The target was a nitrite reductase/ring-hydroxylating ferredoxin subunit from Saccharopolyspora.

Target sequence (residues unprefixed): MVSSEVHPPAESWVEVPGVSDLAQGEIVTTRVAGEFIAVCNADGVVRAFRDECPQCALPIGGGRLLGELLWCAGCVEPFDVPAGGVGRKRARLRLTARSLTVSGGTARIALSA

Starting antibody Fv (heavy chain H: and light chain L:, each numbered sequentially): VH: EVQLVESGGGLVQPGGSLRLSCAASGFTFSSFAMNWVRQAPGKGLEWVSWIEQKGIIIYYADSVKGRFTISRDNAKNSLSLQMNSLRDEDTAVYYCARELPIDRRVGLDVWGQGTTVTVSS VL: DIQMTQSPSSVSASVGDRVTITCRASQGISKSLAWYQQKPGKAPKFLIYAASSLQSGVPSRFSGSGSGTDFTLTISSLQPEDFATYYCLQIRDNPQTFGGGTKVEIK

Predicted complex (target, then binder):
Amino acid sequence: MVSSEVHPPAESWVEVPGVSDLAQGEIVTTRVAGEFIAVCNADGVVRAFRDECPQCALPIGGGRLLGELLWCAGCVEPFDVPAGGVGRKRARLRLTARSLTVSGGTARIALSA
Amino acid sequence: EVQLVESGGGLVQPGGSLRLSCAASGFTFSSFAMNWVRQAPGKGLEWVSWIEQKGIIIYYADSVKGRFTISRDNAKNSLSLQMNSLRDEDTAVYYCARELPIDRRVGLDVWGQGTTVTVSS
Amino acid sequence: DIQMTQSPSSVSASVGDRVTITCRASQGISKSLAWYQQKPGKAPKFLIYAASSLQSGVPSRFSGSGSGTDFTLTISSLQPEDFATYYCLQIRDNPQTFGGGTKVEIK
């Protein structure tokens, strides 16, 4: 019997300073355990994604955040941030989401290592 | 011509403070993450600090955390390192270095010539 | 933190020799490794990125290899201008870490 509420192991979480207070409309990119991660605040919804557009491979952190949508600078696909990065024009496209938690004012990001 | 120039080094007593600056030219400074790297006399290279393009995410080496503050002013194309509570082991040449913006490239591609900090009683 | 163990610490070699320098990471870093050359009184010079790719303007006698934990810089035929100290850098994680350096000296 498999539990539906599995959390990443504690040792896979990486503290990312400065992310817990990320302002609305901001995108930042950082390196987490060898992977570039874009963190964005889309109208109060803070999410982390692999910094790579699934269609054109350009860094998604170089795109444009407009409301809830993160637009790729290359292919101009708008990704729905609260919906886990699903493409609004092409629903077969999806950003690779990464787990993000904020506890005690500290943000941590996990990769599925 | 892409160029980084450090300044602000000098002689300071233990417990003192010093502010280093790095002036960038020849490239779009705000598009690059930046680093400080130091080298003590006769020793190897030691990474000190990293700041992302917008100055929101910052990392420090454990040896300087709580004492050093990295900052950037993208309007002035300037990187800074405020060094407080200086110790003898902080004596080094301090370099600023530009980090490549492309995910597939990994490295600090442009370096300044360095500025010397000497912490001595 | 990721430790980088670089060896040898120094090597004495003649012009024309093949020189091999190694770095070992304490945990896997994939190809997130760079190599630098430093001459006395100068800033480090970027040689190799992504473990094996030559930076523009670097002579073809320099090569890098490896992935994961074990990495090698090779100078196929040492030239007078290659006497310097060489460093590897892992840039997978912050804190970034340099190897201890390898001084290549003329015999």

All structures and binding outcomes here were predicted by computation, not measured.

## Round 1

L:Arg92→Glu replaced a CDR-L3 residue that lay against Ala33 and Gly34 and hydrogen-bonded to their backbone. Applied to the starting design, the first reference, the edit disfavored predicted binding. No reliable pose emerged. A carboxylate probably suited this small, uncharged patch of target loop poorly.

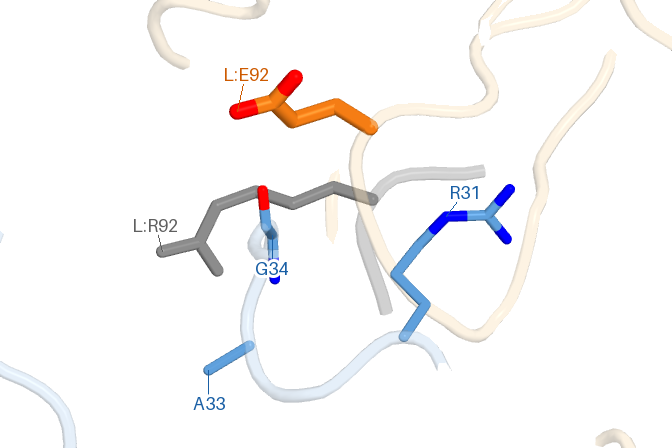
L:Arg92→Glu beside Arg31, Ala33 and Gly34, with the old side chain gray, the new one orange and target residues blue. Dashes in these pictures mark polar contacts in a single prediction; some don't hold up in repeat predictions, and the text doesn't count them.

## Round 2

H:Ile56→Phe enlarged a CDR-H2 side chain resting on Leu22 and Val28. The prediction marked it affinity-reducing. The variant could not be placed with confidence; the rigid ring may have been too bulky for this aliphatic patch.

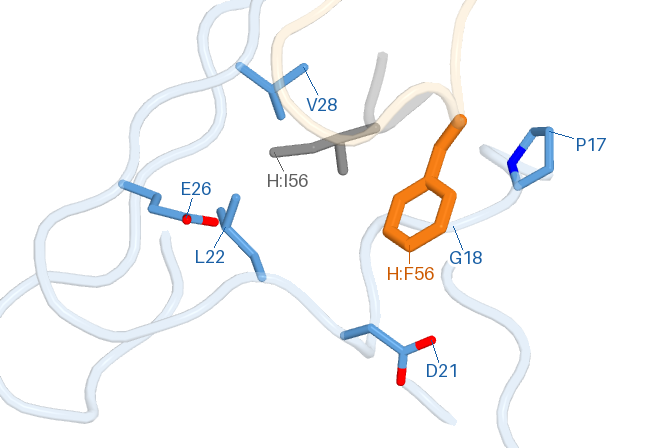
H:Ile56→Phe near Leu22, Glu26 and Val28.

## Round 3

H:Ile57→Val, L:Ile91→Gln and L:Asp93→Met came together. H:Ile57 had covered Val16, Val19, Val28 and Thr30. The L:Ile91 backbone had hydrogen-bonded to Arg31, and L:Asp93 to the backbone of Ala33 and Gly34. The takeaway was that modelled binding deteriorated. The pose was uncertain. Reduced packing or lost hydrogen bonds were plausible causes, but no single edit could be blamed.

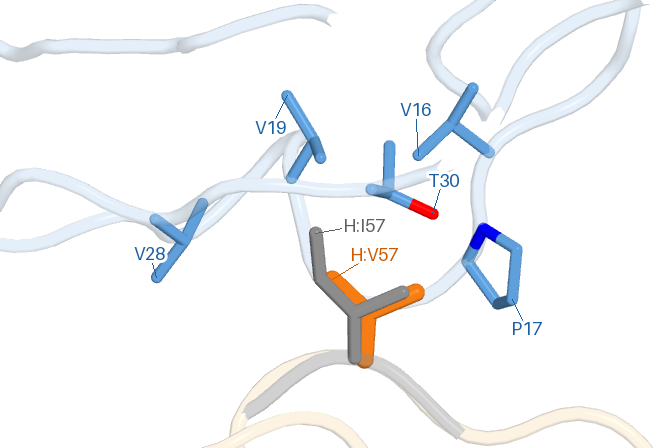
H:Ile57→Val laid onto the reference pose, near Val16, Val19, Val28 and Thr30.

## Round 4

L:Arg92→Phe put a ring at the position contacting Ala33 and Gly34. Placed in the reference, it shifted predicted binding favorably and was carried forward. The hydrogen bond to Ala33 disappeared, while the packing and the backbone bond to Gly34 stayed. A flat, nonpolar face probably covered this loop better than a flexible, charged chain.

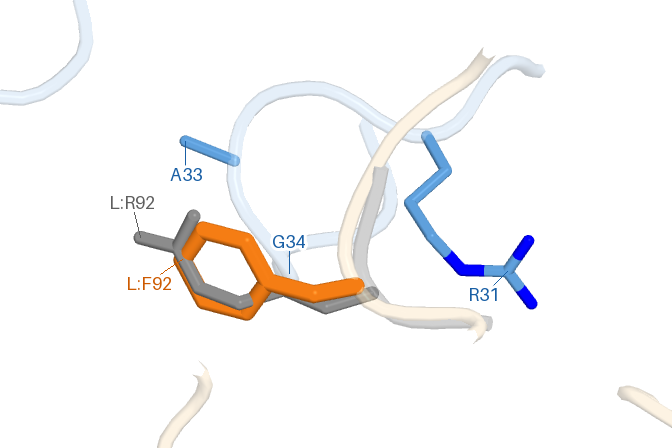
L:Arg92→Phe beside Arg31, Ala33 and Gly34.

## Round 5

H:Ile57→Pro, H:Arg104→Leu and L:Phe92→Ile altered, respectively, the contact with the target's valine cluster, a CDR-H3 salt bridge to target Glu52, and the cover over Ala33 and Gly34. In the prediction, this variant looked like a far worse binder than the reference. It had no dependable pose. Leucine could not keep the salt bridge, and proline may have distorted CDR-H2, but the effects were inseparable.

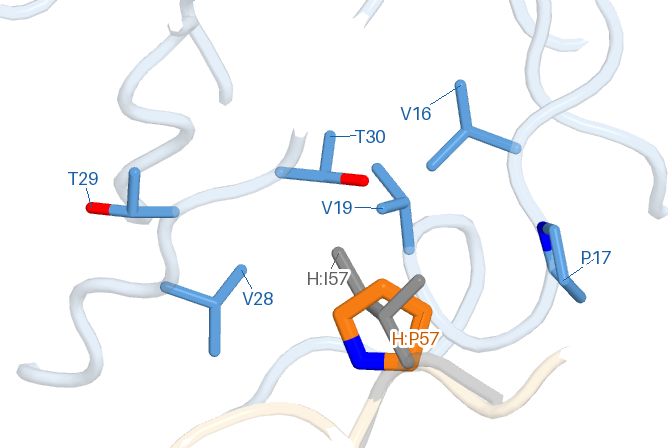
H:Ile57→Pro laid onto the reference pose, near Val16, Val19, Val28 and Thr30.

## Round 6

L:Asn94→Phe changed a CDR-L3 residue with no lasting target contact. With this edit, the binder was expected to bind far better, and the variant became the reference. L:Phe94 settled against Arg31, and L:Gln96 gained a hydrogen bond to the same residue. Aromatic rings pair well with arginine, and this one may have steadied Arg31 for its polar partners.

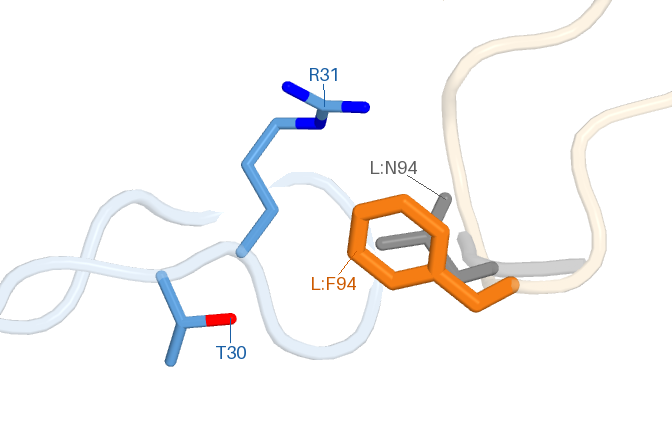
L:Asn94→Phe beside Thr30 and Arg31.

## Round 7

L:Phe92→Tyr added a hydroxyl to the ring over Ala33 and Gly34. Applied to the reference, it was computed to be about binding-neutral, so phenylalanine stayed. The contacts were unchanged, suggesting that the shared ring did the work.

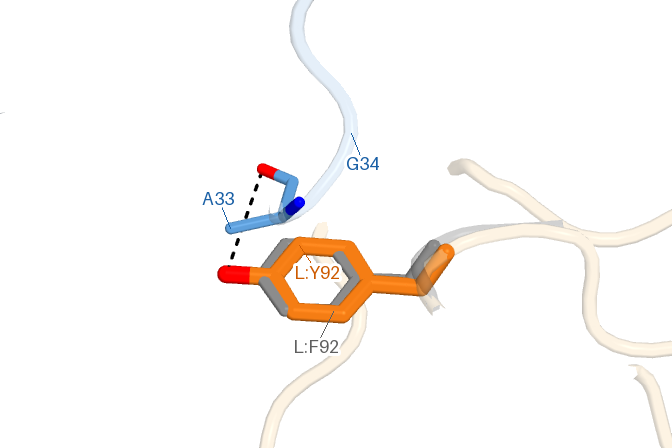
L:Phe92→Tyr beside Ala33 and Gly34.

## Round 8

H:Tyr59→Trp, H:Pro101→Phe and L:Asp93→Trp introduced three large aromatics. H:Tyr59 had leaned on Pro17, H:Pro101 had lacked a stable contact, and L:Asp93 had hydrogen-bonded to the Ala33 backbone. The set was predicted to be strongly affinity-reducing. No convincing complex formed in the model. Crowding was possible, though its source was unresolved.

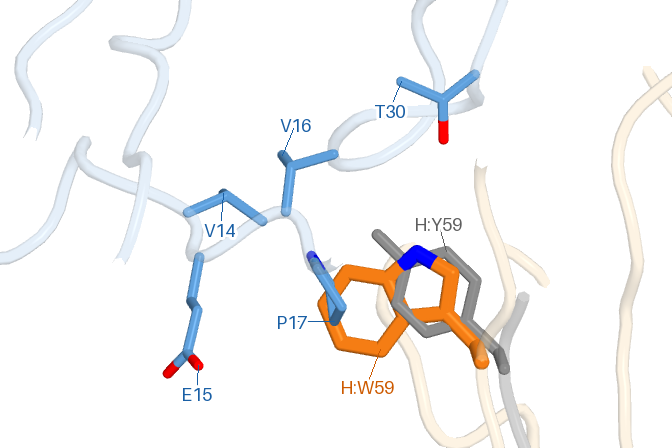
H:Tyr59→Trp near Glu15, Val16 and Pro17.

## Round 9

H:Trp50→Gln, H:Tyr59→Leu and L:Gln96→Glu changed residues that contacted Thr30, Pro17 and Arg31, respectively. The takeaway was a sharp deterioration in predicted binding. The binder's placement became uncertain. Losing two aromatic surfaces may have outweighed any attraction between the new glutamate and Arg31, but this round did not separate the edits.

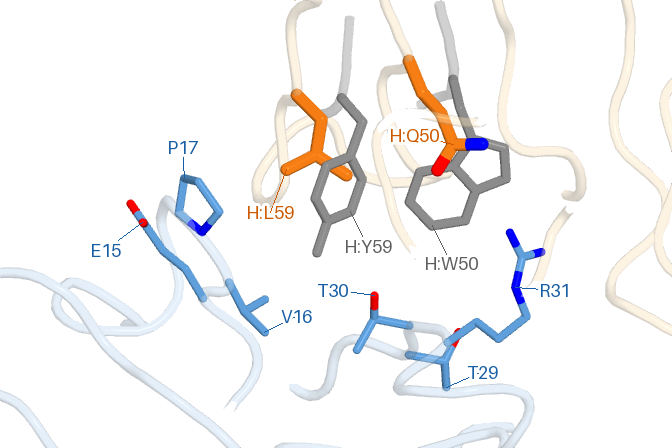
H:Tyr59→Leu and H:Trp50→Gln near Pro17, Thr30 and Arg31.

## Round 10

H:Pro101→Ile changed a CDR-H3 residue that made no consistent target contact. Placed in the reference, it left modelled binding about where it was and was not kept. H:Ile101 reached Phe36, and H:Val106 met Arg31. The added contacts did not explain the flat result.

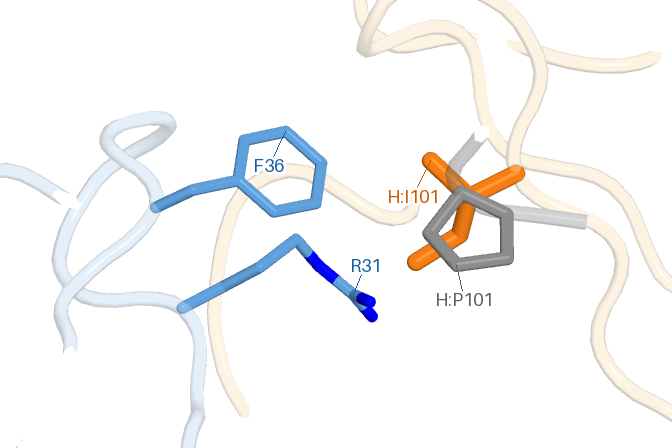
H:Pro101→Ile near Arg31 and Phe36.

## Round 11

H:Ile58→Tyr replaced a CDR-H2 residue that only grazed Pro17. The modelled variant looked like a much poorer binder than the reference. Tyrosine also just brushed Pro17, but Glu26 lost its salt bridge with H:Lys54 and its contact with H:Ile56. The harm was probably indirect, through a shift in the binder's loop.

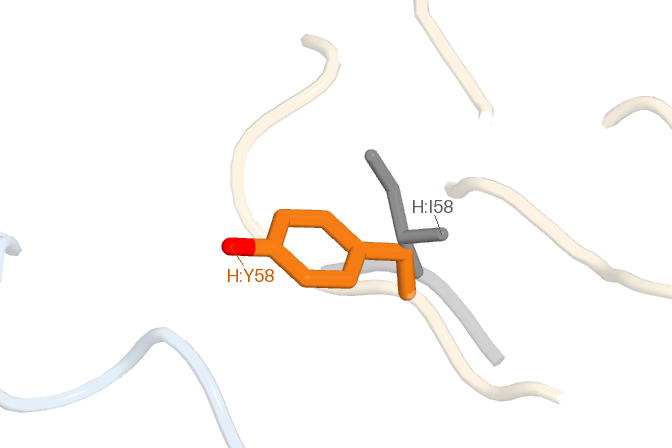
H:Ile58→Tyr, with no target residue close enough to be drawn.

## Round 12

H:Trp50→His shrank the ring lying against Thr30. With this edit, the binder was expected to bind worse. Histidine held no steady contact, and Glu26 again lost H:Lys54 and H:Ile56, although H:Ile102 reached Phe36. The larger indole likely both spanned the gap to Thr30 and supported CDR-H2.

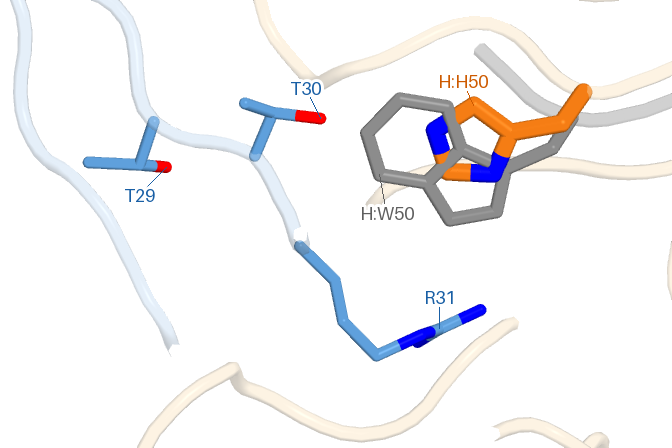
H:Trp50→His near Thr29, Thr30 and Arg31.

## Round 13

L:Phe94→Asp exchanged the ring on Arg31 for a negative charge. Applied to the reference, it strongly disfavored predicted binding. No trustworthy pose remained. Since asparagine had also ranked far below phenylalanine, this site seemed to need a broad nonpolar surface more than a short polar group, even one of complementary charge.

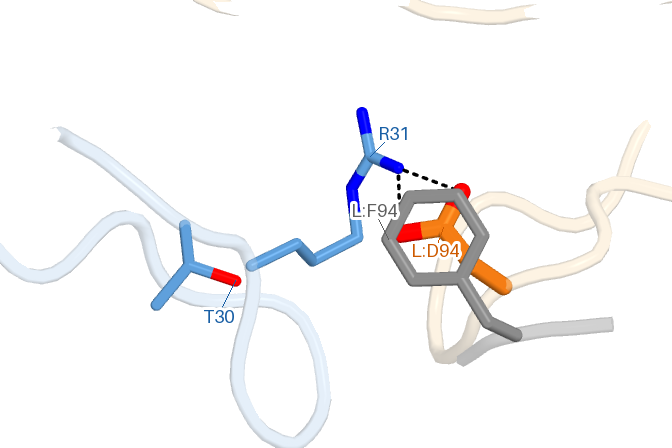
L:Phe94→Asp beside Thr30 and Arg31.

## Round 14

H:Pro101→Ile, H:Arg105→Phe and L:Phe92→Tyr were combined. Neither heavy-chain residue had held a steady contact, while L:Phe92 had covered Ala33 and Gly34. The prediction marked the set affinity-enhancing, and it became the reference.

H:Ile101 met Phe36, which H:Phe105 only skimmed, and L:Tyr92 added a hydrogen bond to the Ala33 backbone. H:Val106 gained contact with Arg31, while H:Ile56 lost Glu26. The H:Ile101 and L:Tyr92 edits had each been neutral alone, so the gain could have come from H:Phe105, never tried singly, or from the combination.

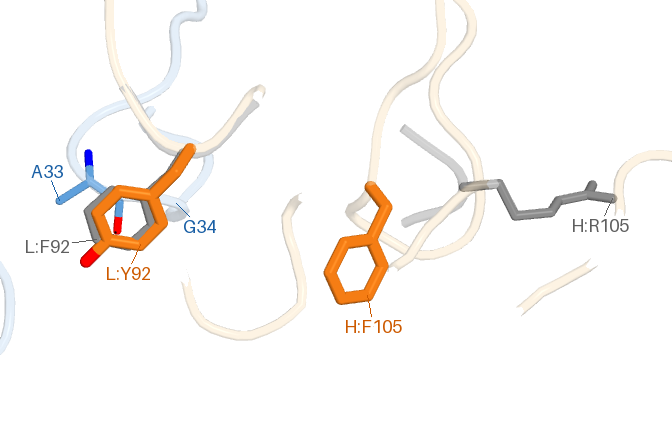
L:Phe92→Tyr and H:Arg105→Phe, with Ala33 and Gly34.

## Round 15

H:Glu99→Arg reversed the charge of the CDR-H3 residue salt-bridged to Arg31. The takeaway was that computed binding deteriorated severely. The model gave no clear pose. The edit probably replaced an attraction with repulsion between two arginines.

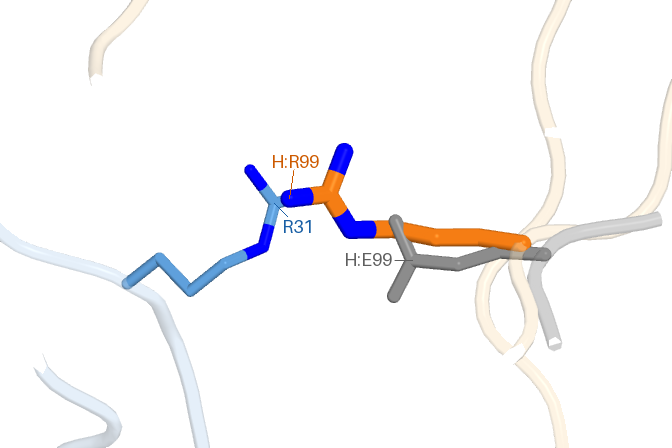
H:Glu99→Arg laid onto the reference pose, beside Arg31.

## Round 16

H:Ile57→Val, now alone, trimmed one carbon from the side chain touching Val16, Val19, Val28 and Thr30. Placed in the reference, it shifted predicted binding unfavorably and was dropped. Valine kept Val16 and Val28 but lost Val19 and Thr30, apparently being too short to fill this largely hydrophobic patch.

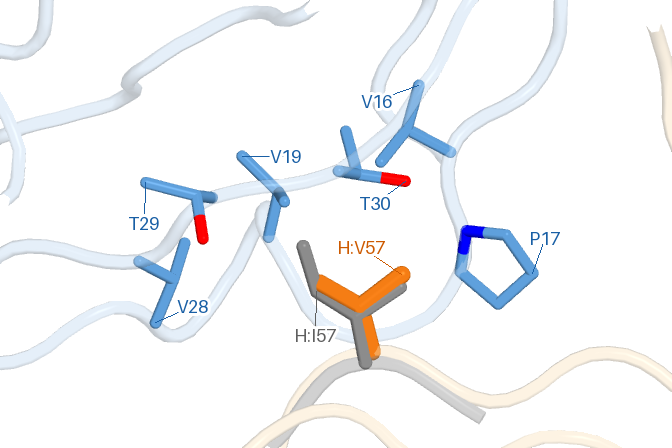
H:Ile57→Val among Val16, Val19, Val28 and Thr30.

## Final reference

The round 14 design ranked highest, with predicted binding far better than the start. Its net edits were H:Pro101→Ile, H:Arg105→Phe, L:Arg92→Tyr and L:Asn94→Phe, and its interface was modelled with confidence.

Final sequence: VH: EVQLVESGGGLVQPGGSLRLSCAASGFTFSSFAMNWVRQAPGKGLEWVSWIEQKGIIIYYADSVKGRFTISRDNAKNSLSLQMNSLRDEDTAVYYCARELIIDRFVGLDVWGQGTTVTVSS VL: DIQMTQSPSSVSASVGDRVTITCRASQGISKSLAWYQQKPGKAPKFLIYAASSLQSGVPSRFSGSGSGTDFTLTISSLQPEDFATYYCLQIYDFPQTFGGGTKVEIK

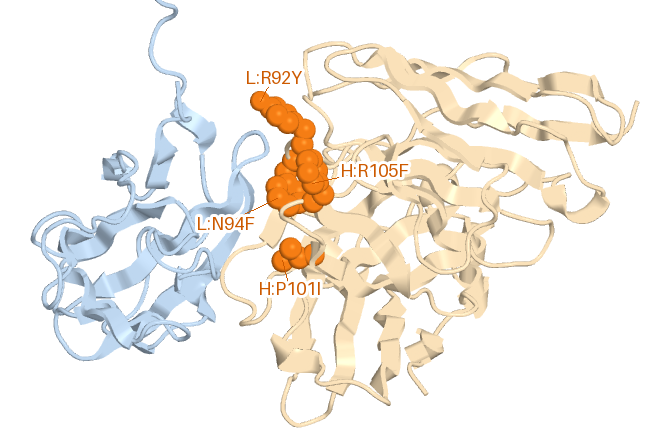
The final complex, with the target pale blue, the binder pale orange and side chains that differ from the start as orange spheres.

## What the predictions favored

The predictions favored surrounding Arg31 with an acid at H:Glu99, an aromatic ring at L:Phe94, and hydrogen bonds from L:Gln96 and the L:Ile91 backbone. Over Ala33 and Gly34, they preferred phenylalanine or tyrosine at L:92.

In CDR-H2, they favored closely fitted aliphatic side chains at H:Ile56 and H:Ile57 and the large ring of H:Trp50. The best design also kept H:Tyr59 on Pro17, nonpolar CDR-H3 contacts with Phe36, and salt bridges from H:Lys54 to Glu26 and from H:Arg104 to target Glu52, though their separate value was not established.

The changes to avoid, by these predictions, were acids at L:92 or L:94, arginine at H:99, smaller side chains at H:50 or H:57, and aromatic bulk at H:56 or at H:58, even though the latter hardly touched the target.